# Mutations in a minibinder against a bacterial DUF4365 domain-containing protein

Target, a bacterial DUF4365 domain-containing protein: MDIEKIKEDLSICYLKTIAAVRGIAVERIEHDEDSVDVVIKKVLNIDKNVSFNSQISVQLKATSSKSQYGIGKQEISYKLKVKNYNDLCMPATMPSMLALLILPEEMEEWTKWTPDELMIKGKMFWLSLQNQKVSDNKDNVTVKIPKENILNADTIENLIKKAAEEGIL

Starting binder: MSEEVAREQREEFYRENRPRLERVADRAEREGIPLDDAARELHEEFLREGGYIPYSALRIYRLLKRIVERLRQ

In silico complex, binder last:
Amino acid sequence: MDIEKIKEDLSICYLKTIAAVRGIAVERIEHDEDSVDVVIKKVLNIDKNVSFNSQISVQLKATSSKSQYGIGKQEISYKLKVKNYNDLCMPATMPSMLALLILPEEMEEWTKWTPDELMIKGKMFWLSLQNQKVSDNKDNVTVKIPKENILNADTIENLIKKAAEEGIL
Amino acid sequence: MSEEVAREQREEFYRENRPRLERVADRAEREGIPLDDAARELHEEFLREGGYIPYSALRIYRLLKRIVERLRQ
């Protein structure tokens, strides 16, 4: 089996897991060689018989290679293909973000089973680049992801609510 | 964009568009148009006119609701 496909599938499972426990749907829209494009969405009940659909476009990436990222004191540096960077920068009515799953280097450490549990041993981060200037780089743009931008069940719910309230992440 | 700049843009947008928001709220009340539908339509109108606005449809709904509540006093 293709190792890159395994990492991609794990990132989808990870995102679906944190979304599902908060009633957030994940729909695949488009697939490229380096990422999965998804939309996460939730209907928010605002008042009696009043609801709004909130949606966020997500570029989903997974990596286990330390050549693709660096860990600083306050941020993670990640190499993003210029096309993907520019897509995330574009103005749009639907908010967008990068979601990056960082897995351990060794494949045997990506998951763990016990009689009672299945664990995916990784950490997911998010970054909004919307409305920033596009890049004319030939290959890659290094983005800086704040370490506090952890994507988990609590923060994904906060983001879907912020998208509805503010229209931007 | 900083949070302060975003807040200032929202305040300016509200001041510039308050009469229109009030007219939409008043019409929705008179004609029985649900405020969430009115908010979505008004949001689409703003986007067509300017492309970007500092308000989501949900925030417009909350503004219309507050206006209606004041009109009922």

All structures and binding changes described here were predicted by computation, and none was checked by measurement.

## 1. E3V/D36E/R40M/Y61N

In the starting binder, E3 of helix 1 formed a salt bridge with target K162. In helix 2, D36 lay against target V50 and F52, while R40 touched F52 and hydrogen-bonded to the target's S51 backbone. Y61 of helix 3 covered target I46, D47, V50 and F52 and hydrogen-bonded to D47.

The prediction for this mutant was that binding fell sharply. No reliable bound structure emerged. Replacing a broad aromatic ring with a small polar amide may have uncovered the target's hydrophobic patch, although the other mutations could also have contributed.

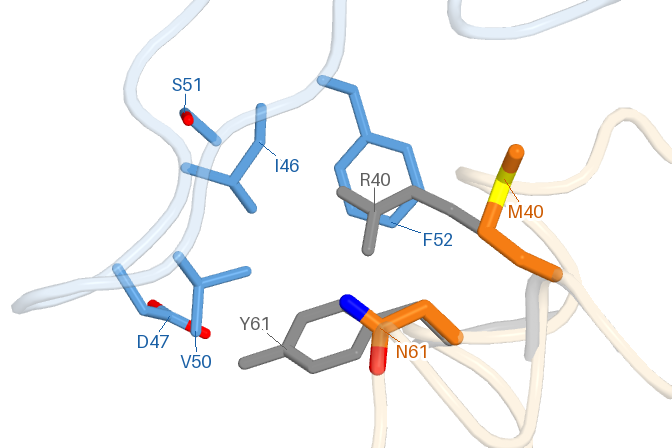
Y61N and R40M laid onto the parent's pose near target I46, D47, V50, S51 and F52, with old side chains gray, new ones orange and target residues blue. These views use one predicted model apiece and draw its polar contacts as dashes; the description keeps to bonds found in a majority of the models.

## 2. E8R/S56T

Binder E8, in helix 1, had no lasting target contact. S56, in the loop before helix 3, hydrogen-bonded to the backbone of target A164.

The computed verdict was improved binding, and this mutant became the parent. T56 kept the hydrogen bond and also packed against A164, while R8 made no steady contact. Threonine retains serine's hydroxyl and adds a methyl group, which plausibly improved the fit, though neither mutation was tested alone.

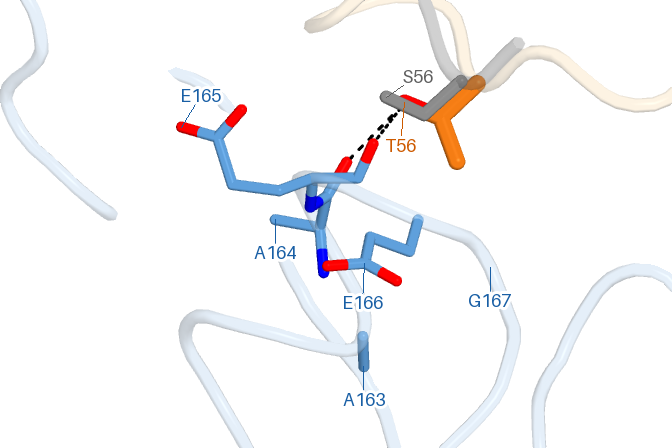
S56T beside target residues A163 to G167.

## 3. D36T/R59K/K65R

Binder D36 rested on target V50 and F52. In helix 3, R59 hydrogen-bonded to the backbone of target E165, and K65 paired with target D47.

Modelling suggested that these mutations severely hindered recognition of the target. The mutant could not be placed with confidence. Both helix 3 substitutions conserved charge, so side-chain shape may have mattered there, or the loss may have come from threonine at 36.

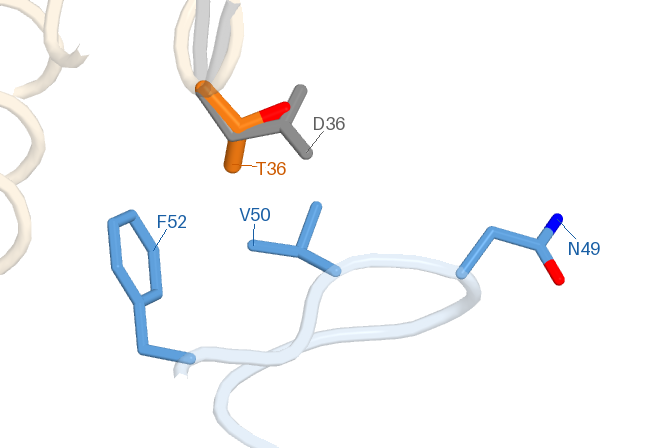
D36T laid onto the parent's pose near target N49, V50 and F52.

## 4. L47R/T56S/L58A/R59Y

Binder L47, in helix 2, touched target T93, while T56 and R59 bonded to the target backbone at A164 and E165. L58, in helix 3, sat among target I46, F52, A164 and E165.

Carrying these mutations, the binder was predicted to be far weaker than the parent. Its position on the target was uncertain. Alanine probably left a gap where leucine had bridged the target's strand and helix residues, but the other changes confounded this reading.

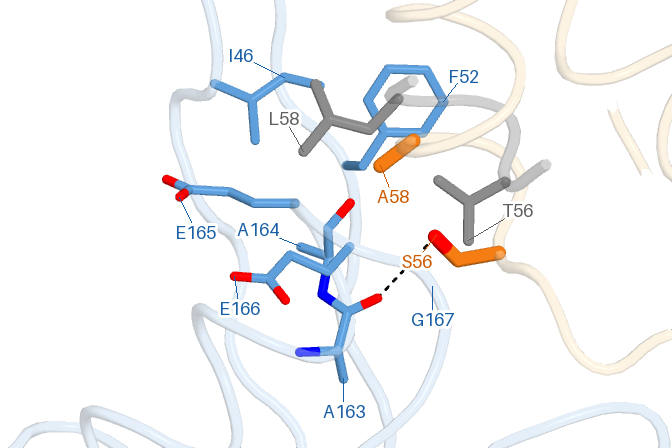
L58A and T56S with target I46, F52 and A163 to G167.

## 5. D36E/T56S/L58A

Binder D36 contacted target V50 and F52, T56 bonded to and packed against target A164, and L58 spanned target I46, F52, A164 and E165.

Together, the mutations greatly lowered predicted affinity. E36 kept the aspartate's contacts, but S56 retained only the hydrogen bond, and A58 reached only I46 and F52. Binder R59 lost its bond to target E165, and binder Y52 newly touched target N131. The smaller side chains at 56 and 58 appeared to loosen the hold on the target helix.

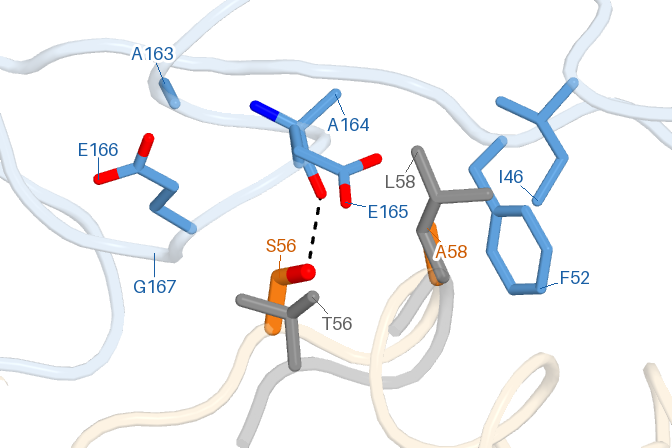
T56S and L58A with target I46, F52 and A163 to G167.

## 6. R40K/I53V/L71R

Binder R40 hydrogen-bonded to the target's S51 backbone and lay against F52. Loop residue I53 and helix 3 residue L71 had no persistent target contacts.

This mutant showed better predicted binding and replaced the parent. K40 reproduced the arginine's interactions, as suits another long hydrogen-bond donor, while V53 and R71 stayed out of the interface. These contacts did not explain the gain.

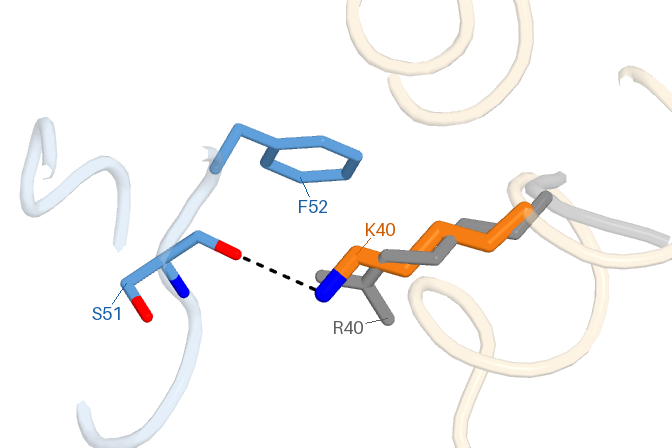
R40K beside target S51 and F52.

## 7. K40R/A57R

Binder K40 engaged target S51 and F52, and A57, at the start of helix 3, also packed against F52.

The computed result was that binding dropped steeply. R57 still touched F52, but R40 had no steady contact, and binder E3 lay near the like-charged target E166. Arginine at 40 had engaged the target in earlier parents, so crowding by the bulky R57 was the likelier cause.

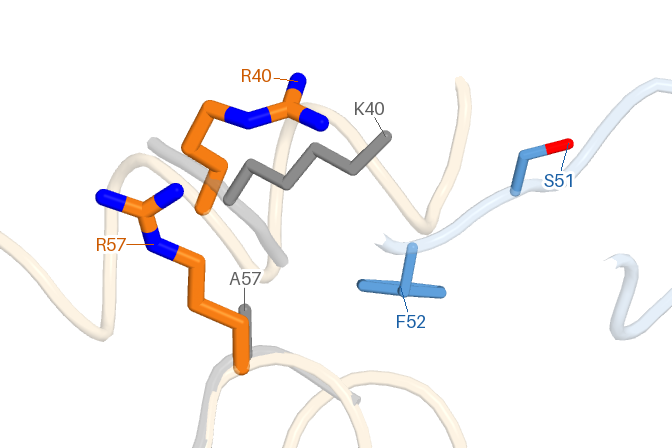
A57R and K40R beside target S51 and F52.

## 8. A57I/L58R/R59G

These mutations covered consecutive helix 3 positions. Binder A57 touched target F52, L58 sat among target I46, F52, A164 and E165, and R59 only grazed E165 in this parent.

The modelled verdict was greatly reduced binding. No dependable complex was obtained. Arginine would bring charge into a largely hydrophobic site, isoleucine could crowd F52, and glycine tends to destabilize helices; any of these may have been responsible.

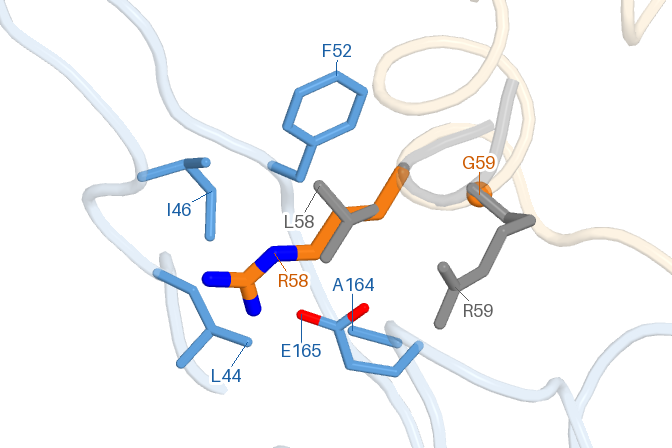
L58R and R59G laid onto the parent's pose near target L44, I46, F52, A164 and E165.

## 9. R59K/Y61A/R62H/K65R

Along binder helix 3, R59 lightly touched target E165, and Y61 covered target I46, D47, V50 and F52. R62 and K65 formed salt bridges with target E165 and D47, respectively.

The model indicated that recognition was badly impaired. It gave no trustworthy binding arrangement. Alanine lacks tyrosine's ring and hydroxyl, and histidine is shorter than arginine and mostly neutral, so both packing and charge pairing probably suffered.

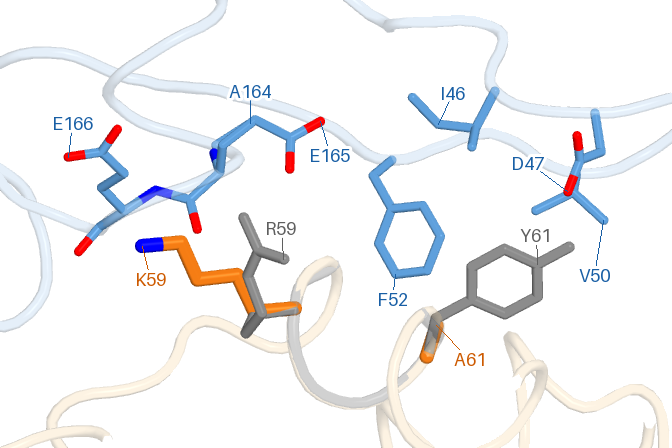
Y61A and R59K laid onto the parent's pose near target I46, D47, V50, F52 and A164 to E166.

## 10. L47I/L58T/Y61V/R62A

Binder L47 brushed target T93, L58 and Y61 shared target I46 and F52, and R62 paired with target E165.

With these substitutions, the binder was expected to be much weaker than the parent. The bound pose was again unresolved. Threonine and valine are short, branch close to the backbone and favor helices less, so they probably could not replace leucine and tyrosine. Alanine at 62 also ruled out the salt bridge.

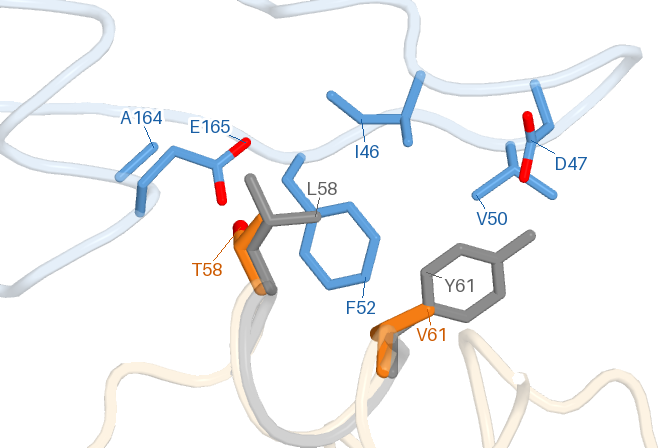
Y61V and L58T laid onto the parent's pose near target I46, D47, V50, F52, A164 and E165.

## 11. A57L/K65R

Binder A57 lay against target F52, and K65 formed a salt bridge with target D47.

The pair lowered predicted affinity by a wide margin. L57 still touched F52, R65 kept the salt bridge and added packing on D47, and binder R10 and R59 gained salt bridges to target E166. However, binder K40 lost contact with target S51 and F52. As with A57R, a larger residue at 57 may have displaced position 40, and the added salt bridges evidently did not compensate.

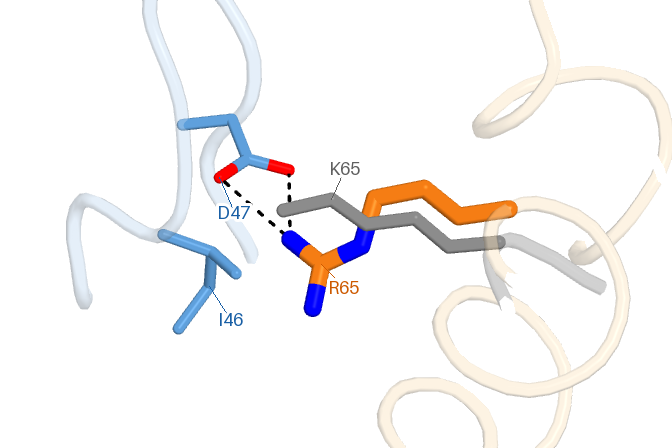
K65R beside target I46 and D47.

## 12. M1S/P19A/L21F/Y55F

Binder M1 and Y55 lay in loops, and P19 and L21 in helix 1. None was in regular contact with the target.

The mutant displayed improved predicted binding and became the parent. The new residues likewise made no steady contacts, and binder E3 lay close to the like-charged target E166, so the interface offered no explanation. Removing a helical proline may have stabilized the binder's fold, but its effect was not isolated.

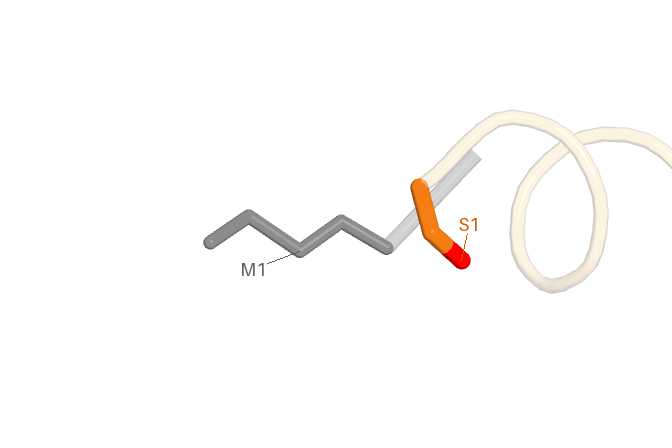
M1S, with no target residue near enough to be drawn.

## 13. Q9A/E16R/E29L

Binder Q9, E16 and E29 all belonged to helix 1 and had no sustained target contacts.

The prediction here was that binding stayed about level, and the parent was retained. The replacements also made no steady contact, suggesting that these positions tolerated changes in charge and polarity.

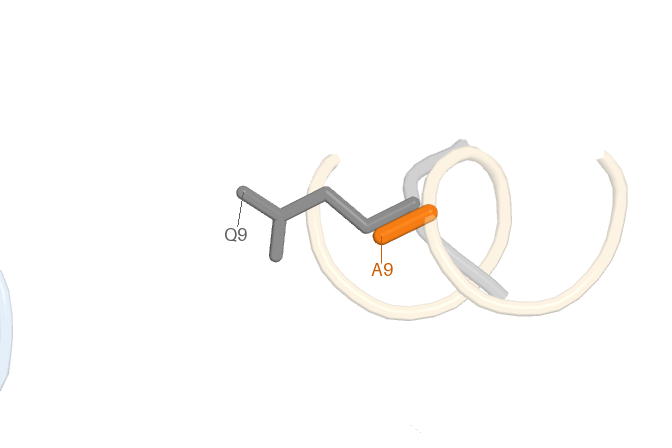
Q9A, with no target residue near enough to be drawn.

## 14. D36E/L47A/A57L/L58A

Binder D36 touched target V50 and F52, L47 touched T93, and A57 touched F52. L58 bridged target I46 and F52 to A164 and E165.

The computed verdict was a large reduction in binding. E36 and L57 kept their positions' contacts, but A47 lost T93 and A58 reached only I46. Binder K40 lost its bond to target S51, and T56 its packing on target E166. Binder S2, E3 and V5 newly met target Q130, I168 and N131, respectively, suggesting that the binder had shifted as its central packing deteriorated.

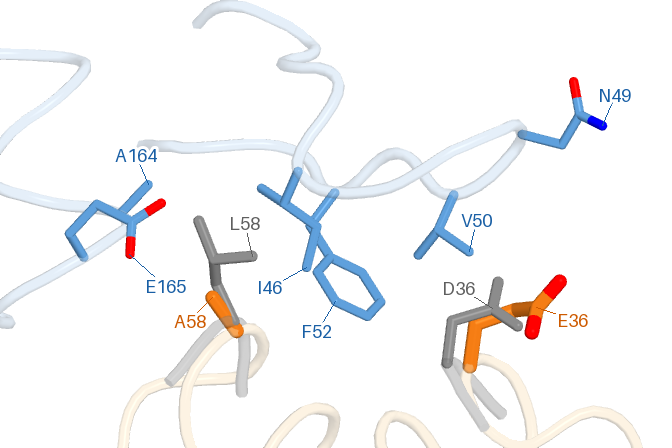
L58A and D36E with target I46, N49, V50, F52, A164 and E165.

## 15. R10K/L58R/R59S/R62K

Binder R10, in helix 1, skimmed target E166, and L58 occupied the site between target I46, F52, A164 and E165. R59 bonded to the E165 backbone, and R62 formed a salt bridge with that residue.

Modelling pointed to much poorer recognition of the target. No convincing complex resulted. As in mutant 8, a charge at 58 probably suited the hydrophobic site poorly, and the changes at 59 and 62 may also have weakened the hold on E165.

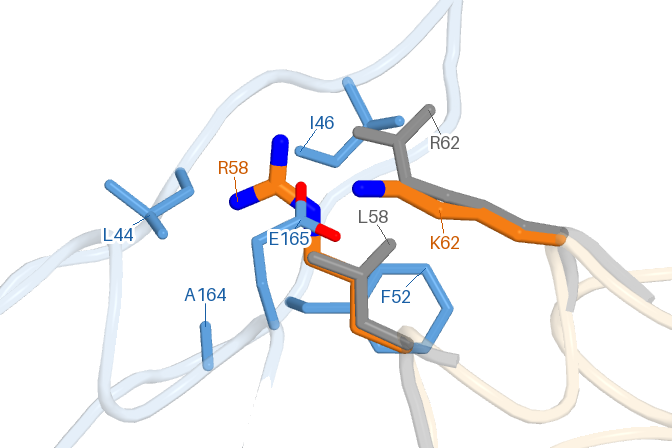
L58R and R62K laid onto the parent's pose near target L44, I46, F52, A164 and E165.

## 16. E3N/D36K/A57S/L58F

Binder E3 paired with target K162 while lying near E166. D36, A57 and L58 all touched target F52, with D36 also on V50 and L58 on I46, A164 and E165.

Bearing these mutations, the binder was predicted to be far weaker than the parent. F58 kept the leucine's contacts, but neutral N3 only grazed K162 and S57 scarcely met F52. K36 kept its packing and bonded to the target's S51 backbone, while binder K40 lost both S51 and F52. Binder R10 gained a salt bridge to target E166. Competition between the lysines, the lost K162 salt bridge or the bulk of F58 could each have contributed.

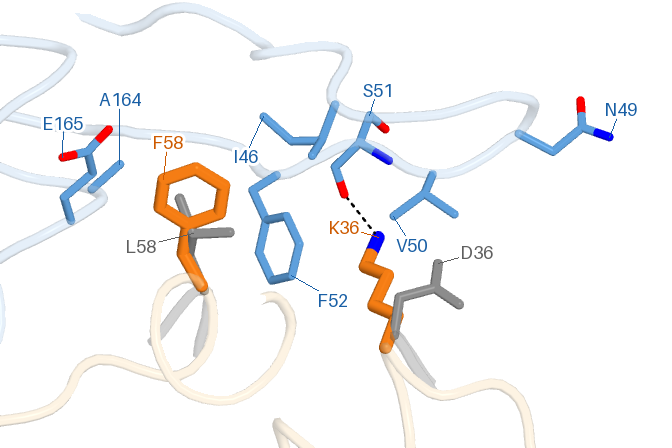
L58F and D36K with target I46, N49 to F52, A164 and E165.

## Best design and target preferences

Mutant 12 was the best overall, with a confidently modelled interface and far better predicted binding than the starting binder. It carried M1S/E8R/P19A/L21F/R40K/I53V/Y55F/S56T/L71R.

Final binder: SSEEVARRQREEFYRENRARFERVADRAEREGIPLDDAAKELHEEFLREGGYVPFTALRIYRLLKRIVERRRQ

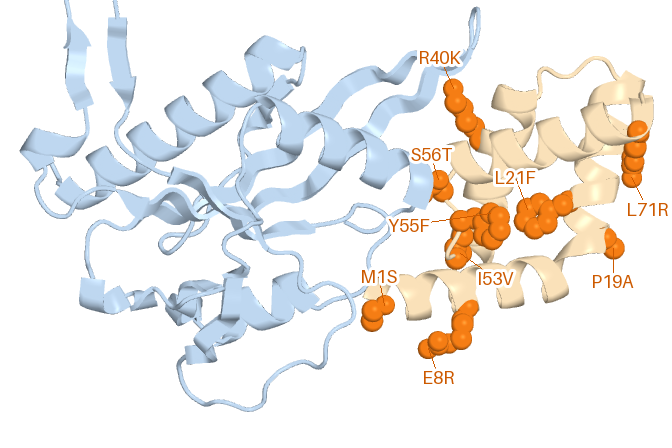
The final complex, with the target pale blue, the binder pale orange and side chains that differ from the start as orange spheres.

The predictions favored covering target I46, V50 and F52 with leucine at binder position 58, tyrosine at 61 and a small alanine at 57. D36 and K40 flanked this patch, with K40 bonding to the target's S51 backbone, and L47 added packing on target T93. At the end of the target helix, they favored threonine at 56 and arginine at 59 for backbone hydrogen bonds to A164 and E165. Complementary charges completed the interface: binder E3 with target K162, R62 with E165, and K65 with D47.

The predictions disfavored shrinking Y61, enlarging A57, and replacing L58 with smaller, charged or aromatic residues, although each was tested only alongside other mutations. Extra salt bridges to target E166 did not rescue mutants that lost the contacts at 40. The predicted gains came from mutants that preserved the central packing and combined conservative changes at its edge, or none, with substitutions away from the target.